This site on a PIN domain-containing protein poses a problem of mixed chemistry: a binder has to cover a largely helical patch of leucines and valines while accommodating the charged side chains around it. All structures and binding effects described here came from computational prediction, not laboratory tests.

The target sequence: MKLIVNTNILFSFFNERSKARELSLLPDLELHSPAFSIGEIAEHRSEILTRFSLSDAQFLLIERLLKVVVKFIKEEEYCEYLSEARKVSPDPNDSDFFALALKFDCPLWSEDKRLKKQSRVKVLSTKELMELQFL

The starting minibinder, 76 residues long: QSASRRRRLFEQISDKRKAELFRVAYEVVKEELRRDDDDGGDIDIEEVLEEAAAWFYDVFGVPVEDLTDLFEEFRQ

Predicted complex (target, then binder):
């Protein structure tokens, strides 16, 4: 099952209590995200360290683990879907995630309920994803 | 509760995937130990494996006994 992972789900990987780390181990899940989202993690490093009480080494470890469990997709691979994604996405800041979801014809994993206010892309919360995986 | 679920999930992934994930922890720990030892002393592989297993447990909840077969791949 292919899934597009938004930036907030990627941030939750740094939370030791998150279910996102557990779900990332499921062999049936193929996680993808726009390549800019890994840059967003690096840009918010100080906030992530403080919020989750992480050392520099723990941040490095989890950041590198993310690059193993998530495929980061360059804009040139989905740019032709951006025009349609802007029409679908309830928030223009989420257009890249919708473009990938349209390209791969797969759900978007996000806790943001506002993204469900459209019908072109299935948006799954972590709870809904766990229910589909019988967890 | 969640530690039991994480262990069951980890058991379902391939040995290649387990080794890939553990290699990340191994390399991070190795870099940390080298940085703390500015005098350039040799890295003790067993110390790296023990520390990496501890970090891997912190992230994934996988106990060390589930990793022992992987350690052979790193003892080169």
């Amino acid at each position: 099952m292919k899934l597009i992972v938004n930036t907030n789900i990627l941030f939750s990987f740094f939370n030791e209590r998150s279910k996102a780390r557990e779900l990332s181990l499921l062999p049936d899940l193929e996680l993808h995200s726009p390549a800019f989202s890994i840059g967003e993690i690096a840009e918010h490093r100080s906030e992530i360290l403080t919020r989750f009480s992480l050392s520099d080494a723990q941040f490095l470890l989890i950041e590198r683990l993310l690059k193993v469990v998530v495929k980061f997709i360059k804009e040139e691979e989905y740019c032709e879907y951006l025009s349609e994604a802007r029409k679908v996405s309830p928030d223009p800041n989420d257009s890249d995630f919708f473009a990938l979801a349209l390209k791969f014809d797969c759900p978007l994993w996000s806790e943001d309920k506002r993204l469900k206010k459209q019908s072109r892309v299935k948006v799954l919360s972590t709870k809904e994803l766990m229910e589909l995986q019988f967890l | 509760q969640s530690a039991s679920r994480r262990r069951r999930l980890f058991e379902q992934i391939s040995d290649k995937r387990k080794a890939e994930l553990f290699r990340v922890a191994y390399e991070v720990v190795k870099e940390e130990l080298r940085r703390d030892d500015d005098d350039g002393g040799d890295i003790d592989i067993e110390e790296v494996l023990e520390e990496a297993a501890a970090w891997f447990y912190d992230v994934f909840g996988v106990p060390v006994e589930d990793l022992t077969d992987l350690f052979e791949e790193f003892r080169q």

In the starting model, binder helix 1 offered R5 and R6 to the target's E22. Helices 2 and 3 covered the target's L61, L65 and neighbouring residues, and binder E31 paired with target R64. Each candidate carried binder substitutions and was compared with the current lead, initially this design.

## Candidate 1: Q1M

Q1M produced weaker predicted binding. The glutamine had no steady contact, whereas methionine lay against target K19. Elsewhere, binder L9 gained target L135, but binder R17 lost its packing and backbone hydrogen bond with target V68, which may have outweighed the additions.

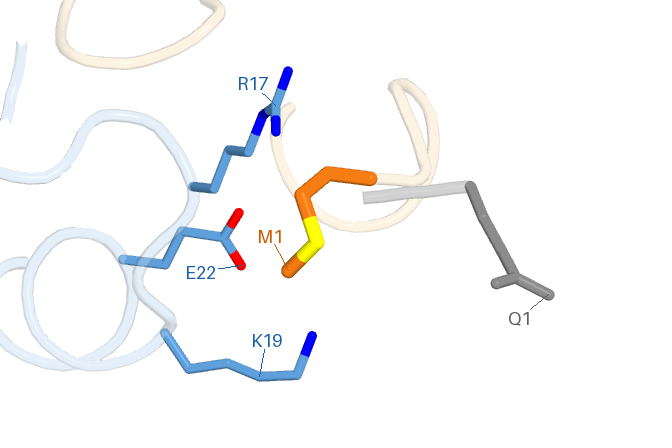
Q1M near target R17, K19 and E22, with the old binder overlaid on the new pose (old side chain gray, new orange, target blue). Each close-up shows one of several predicted models, with close polar atoms joined by dashes; the text follows the consensus of the predictions, so the two can differ.

## Candidate 2: R17Q and V24E

Swapped into the current lead, R17Q and V24E severely impaired predicted binding, leaving no reliable pose. The arginine had touched target V68 and V69, and the valine target R64 and L65. Burying a carboxylate beside leucine could be costly, though neither substitution was tested alone.

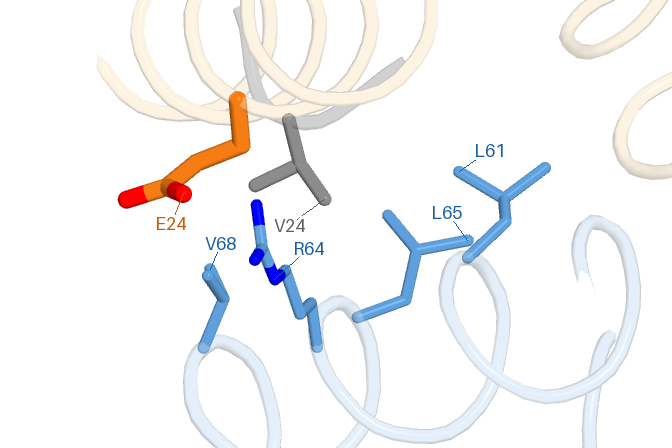
V24E overlaid on the earlier pose, near target L61, R64, L65 and V68.

## Candidate 3: V59L

With V59L, the binder was predicted to bind about as before. Valine had contacted target R21 and L65, with a backbone hydrogen bond to the former. Leucine reached target L61 and I62 instead, apparently an even trade, and was not adopted.

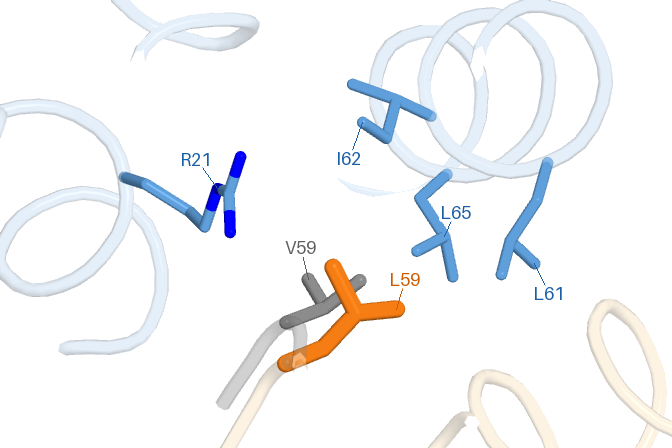
V59L among target R21, L61, I62 and L65.

## Candidate 4: L9F and Q12A

Built into the current lead, L9F and Q12A loosened predicted binding. Leucine had rested on target E22 and L26, while phenylalanine met target L25, P27, V68 and V69 in a shifted pose. Alanine lost a faint touch on target P27, and binder R6 lost its salt bridge to target E22. The larger ring may have displaced helix 1.

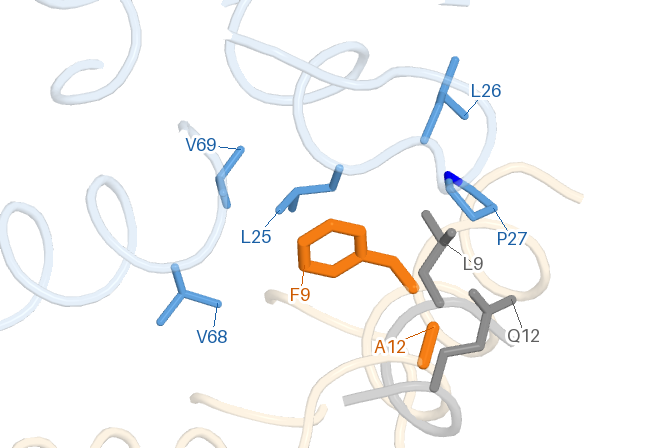
L9F and Q12A near target L25, L26, P27, V68 and V69, with the old binder overlaid on the new pose.

## Candidate 5: V29A, V59L, F60Y and T68G

Together, V29A, V59L, F60Y and T68G produced tighter predicted binding, making this the current lead. Binder L59 sat against target R21 and L61, and Y60 kept the phenylalanine's contact with target L25 but not L65. Binder positions 29 and 68 had no steady contact before or after. The contacts did not explain the gain, and V59L alone had been neutral.

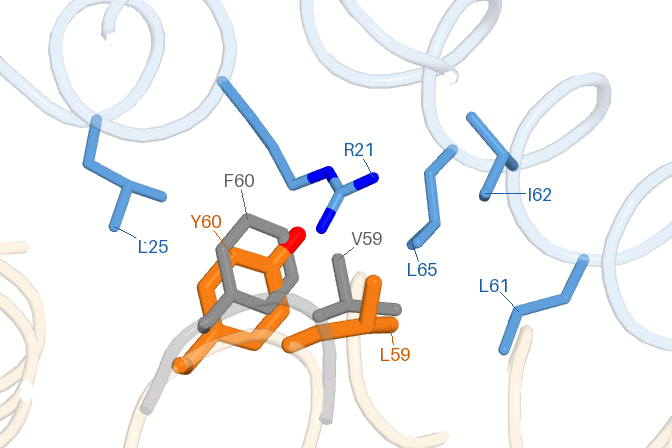
V59L and F60Y beside target R21, L25, L61, I62 and L65.

## Candidate 6: Y60M

Introduced into the current lead, Y60M sharply impaired predicted binding. Both side chains touched target L25, so the contacts revealed little. A broad, rigid ring, whether phenylalanine or tyrosine, probably filled this space better than flexible methionine.

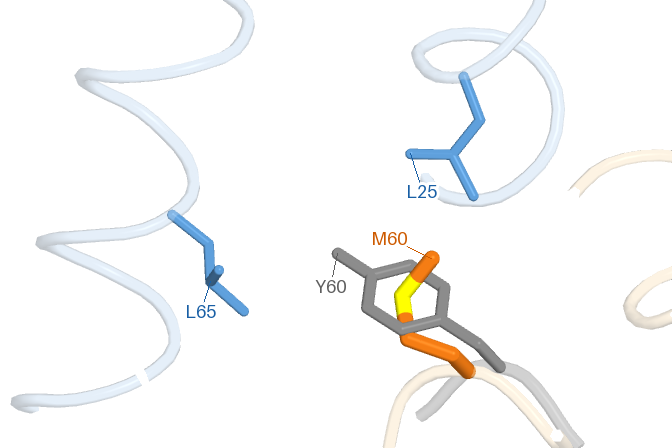
Y60M beside target L25 and L65.

## Candidate 7: R6K and D58E

With R6K and D58E, the binder was expected to hold the target much as before. Lysine still lay against target E22 but lacked arginine's salt bridge. The longer glutamate formed a new hydrogen bond to target Q58, perhaps compensating. Neither was kept.

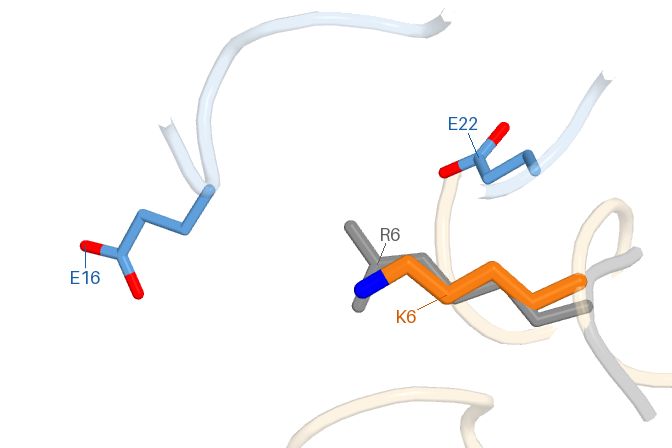
R6K near target E16 and E22.

## Candidate 8: E11D

Engineered into the current lead, E11D preserved predicted binding and was set aside. Neither acid steadily touched the target. Binder R17 regained its hydrogen bond to the backbone of target V68, without evident benefit.

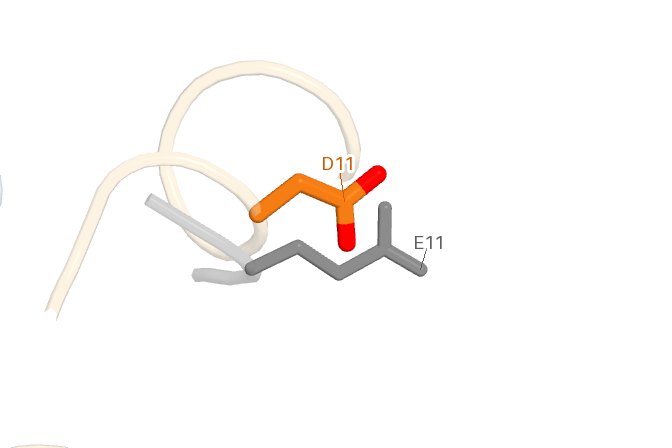
E11D, with no target residue close enough to draw.

## Candidate 9: L9F, Q12N, E20L and E31P

Combining L9F, Q12N, E20L and E31P produced far weaker predicted binding and no trustworthy pose. The original residues had engaged target E22, L25, L26, P27, V68 and R64. Proline could have disrupted binder helix 2, and phenylalanine might again have crowded helix 1, but the effects could not be separated.

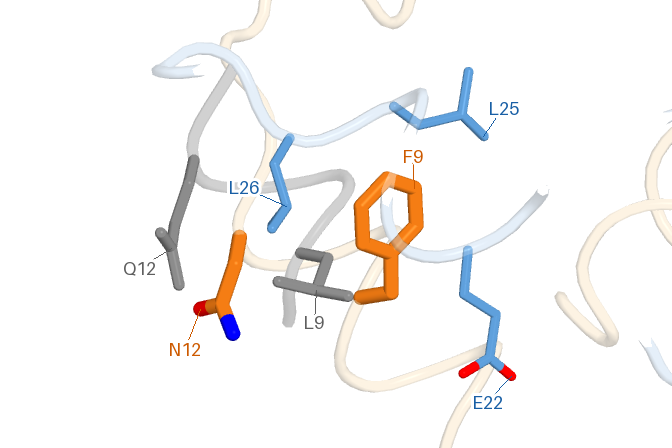
L9F and Q12N near target E22, L25 and L26.

## Candidate 10: E20R and E31T

Placed in the current lead, E20R and E31T greatly impaired predicted binding, and the pose became uncertain. Binder E20 had leaned on target V68, and E31 had paired with target R64. Removing both acids and adding a positive charge may have been unfavorable near that arginine.

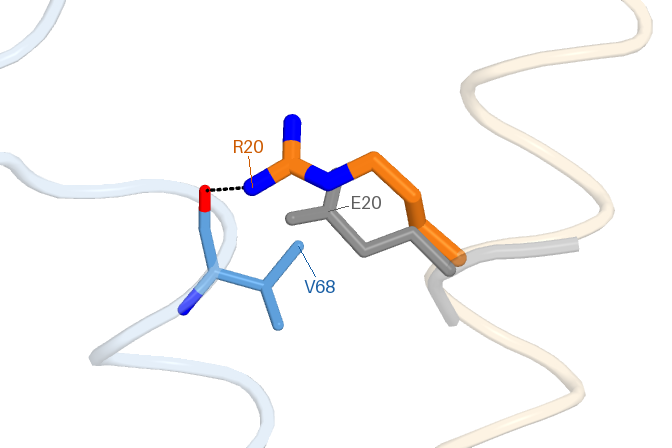
E20R beside target V68.

## Candidate 11: A25V

With A25V, the binder was modelled to bind about as well as before. Valine turned alanine's glancing touch on target L61 into proper packing, and binder L59 gained target L65. The extra hydrophobic contact brought no clear advantage, so alanine stayed.

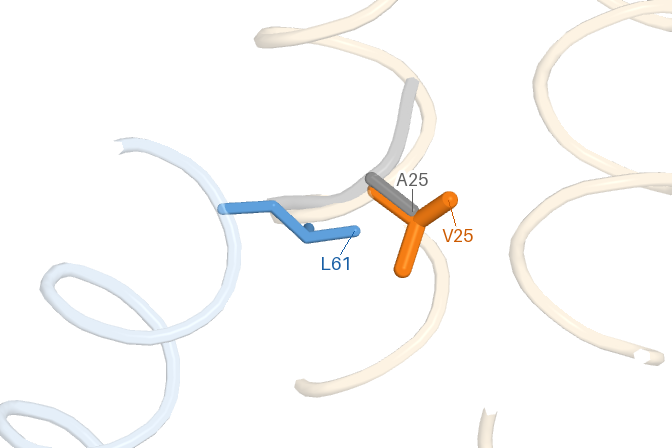
A25V beside target L61.

## Candidate 12: R5W, V24I, W55E and L59W

Added to the current lead, R5W, V24I, W55E and L59W drastically loosened predicted binding, with no dependable pose. The set removed a salt bridge to target E22 and enlarged two residues facing the target's leucines. It also put a charge where tryptophan had covered target A57 and L61. Any of these could have contributed.

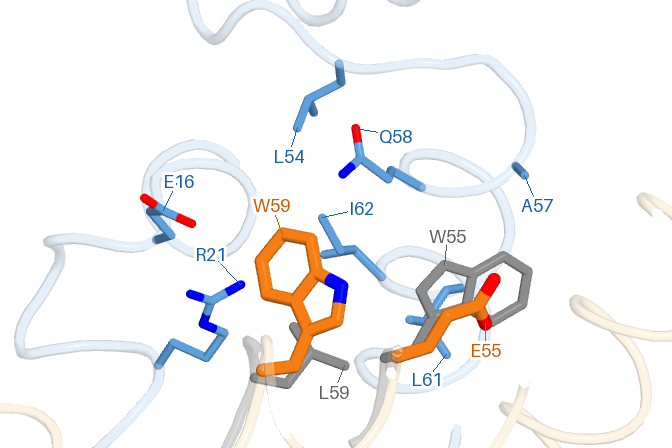
L59W and W55E near target R21, A57, Q58, L61 and I62.

## Candidate 13: I13Y

I13Y produced much weaker predicted binding. Isoleucine, in a binder loop, had rested on target L25. Tyrosine kept that contact, hydrogen-bonded to the same residue's backbone and reached target P27. However, binder R6 and I9's predecessor, L9, both lost target E22, suggesting that the ring was accommodated at the expense of helix 1.

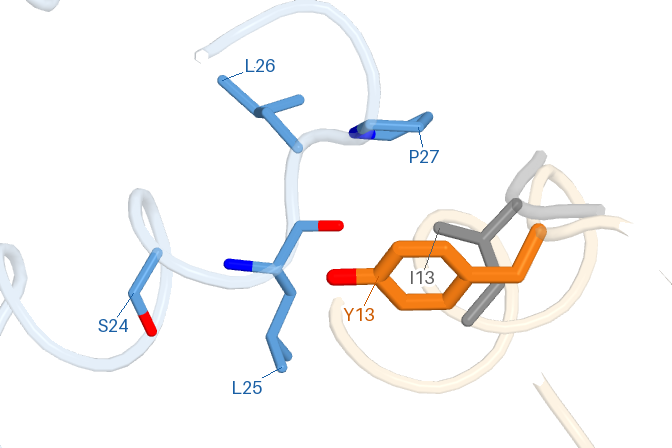
I13Y beside target S24, L25, L26 and P27.

## Candidate 14: Q1M and I13Y

Swapped in together, Q1M and I13Y strongly impaired predicted binding. Methionine made a new contact with target E22, and tyrosine again reached target P27 and the L25 backbone. Binder R5 lost its salt bridge to target E22, and R6 its packing there. As with tyrosine alone, new contacts seemed to displace more useful ones.

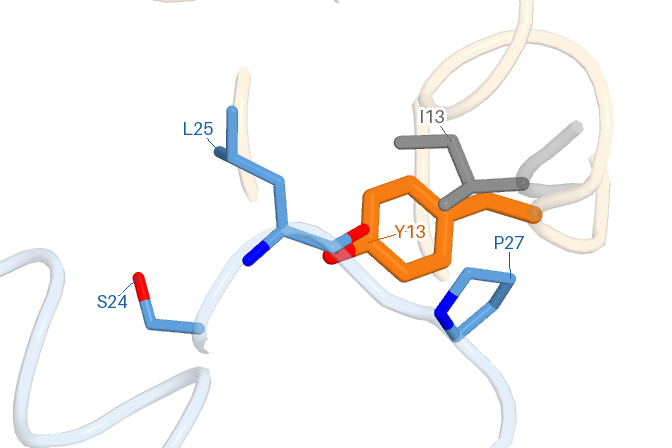
I13Y near target S24, L25 and P27.

## Candidate 15: E31Y and L59I

With E31Y and L59I, the binder was predicted to bind far less tightly. Tyrosine gave up the salt bridge to target R64 and found no steady partner. Isoleucine touched target L65 instead of R21 and L61, while binder R6 lost its salt bridge to target E22. The blame could not be assigned to either substitution.

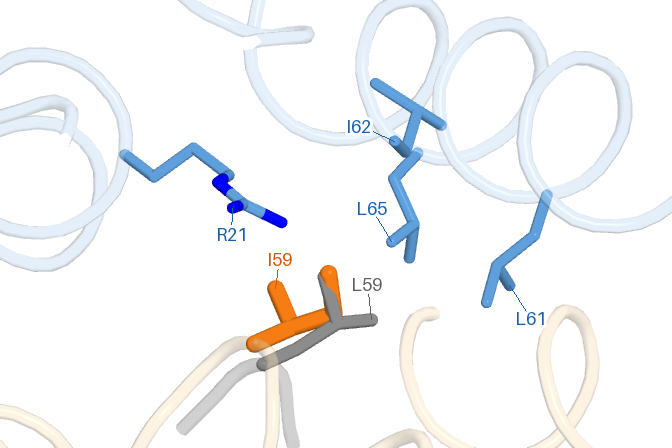
L59I among target R21, L61, I62 and L65.

## Candidate 16: L9I and E31Q

Engineered into the current lead, L9I and E31Q tightened predicted binding, and both were carried forward. Isoleucine kept leucine's contacts with target E22, L25 and L26, while glutamine only grazed target L60 and R64. Binder Y60 gained target R21, R17 recovered its hydrogen bond to target V68, and R5 moved clear of the like-charged target K19. Helix 1 may have settled more comfortably.

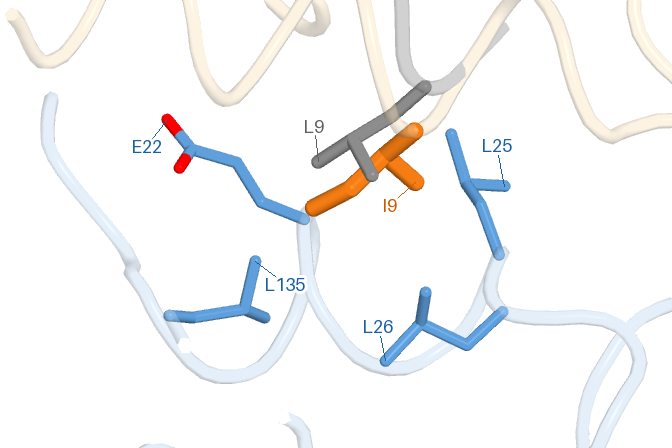
L9I beside target E22, L25, L26 and L135.

## Candidate 17: E51Q

E51Q produced tighter predicted binding and gave a new current lead. Neither residue steadily touched the target, although binder L21 gained contact with target L25. The benefit was presumably indirect, perhaps through altered charge or helix packing.

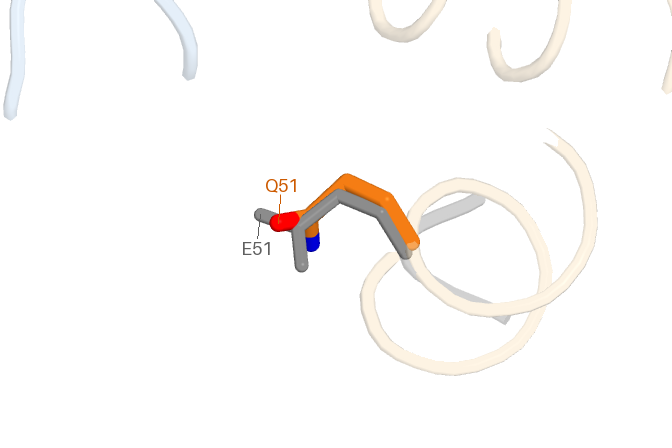
E51Q, with no target residue close enough to draw.

## Candidate 18: Q31E

Swapped into the current lead, Q31E left predicted binding essentially unaltered, so glutamine remained. Its hydrogen bond to target R64, present in the current lead, became a salt bridge. Either interaction seemed adequate, pointing to L9I as the likelier source of candidate 16's gain.

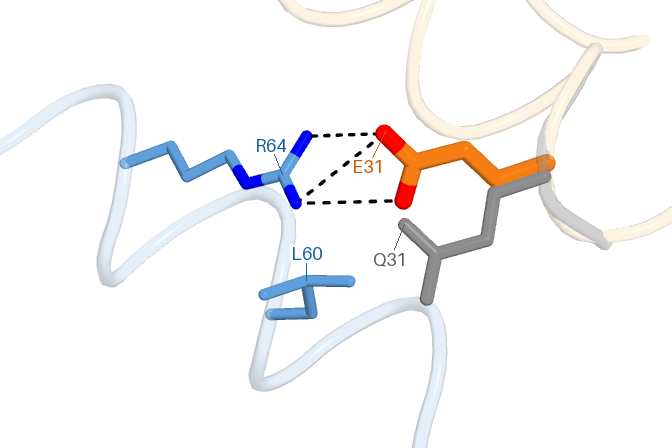
Q31E near target L60 and R64.

## What the predictions favor

The best design was candidate 17, carrying L9I, V29A, E31Q, E51Q, V59L, F60Y and T68G. Its modelled interface was confident, and its predicted binding far better than the starting design's.

The final sequence: QSASRRRRIFEQISDKRKAELFRVAYEVAKQELRRDDDDGGDIDIEEVLEQAAAWFYDLYGVPVEDLGDLFEEFRQ

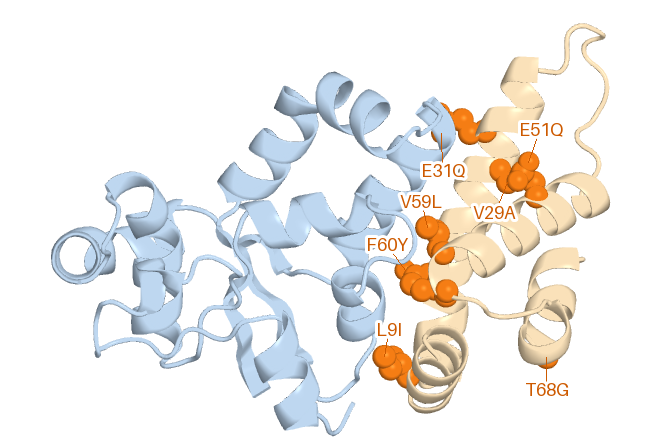
The final complex, with the target pale blue, the binder pale orange and side chains that differ from the start as orange spheres.

The predictions favored hydrophobic coverage of the target's L25, L26, L61 and L65. Binder I9, I13, L21, V24 and V28 supplied compact aliphatic side chains, and W55 covered target A57 and L61. Binder position 59 accepted valine or leucine, while position 60 appeared to need an aromatic ring against target L25.

Around that core, the favored design placed binder R5 and R6 against target E22, R17 and E20 by target V68, and glutamine or glutamate at position 31 beside target R64.

The models argued against tyrosine at binder position 13 and methionine at 1 or 60. Less certainly, because these came in combinations, they disfavored phenylalanine at 9, acids at 24 or 55, and proline, threonine or tyrosine at 31. Extra contacts were a poor guide to predicted binding, especially when existing ones were lost to make room.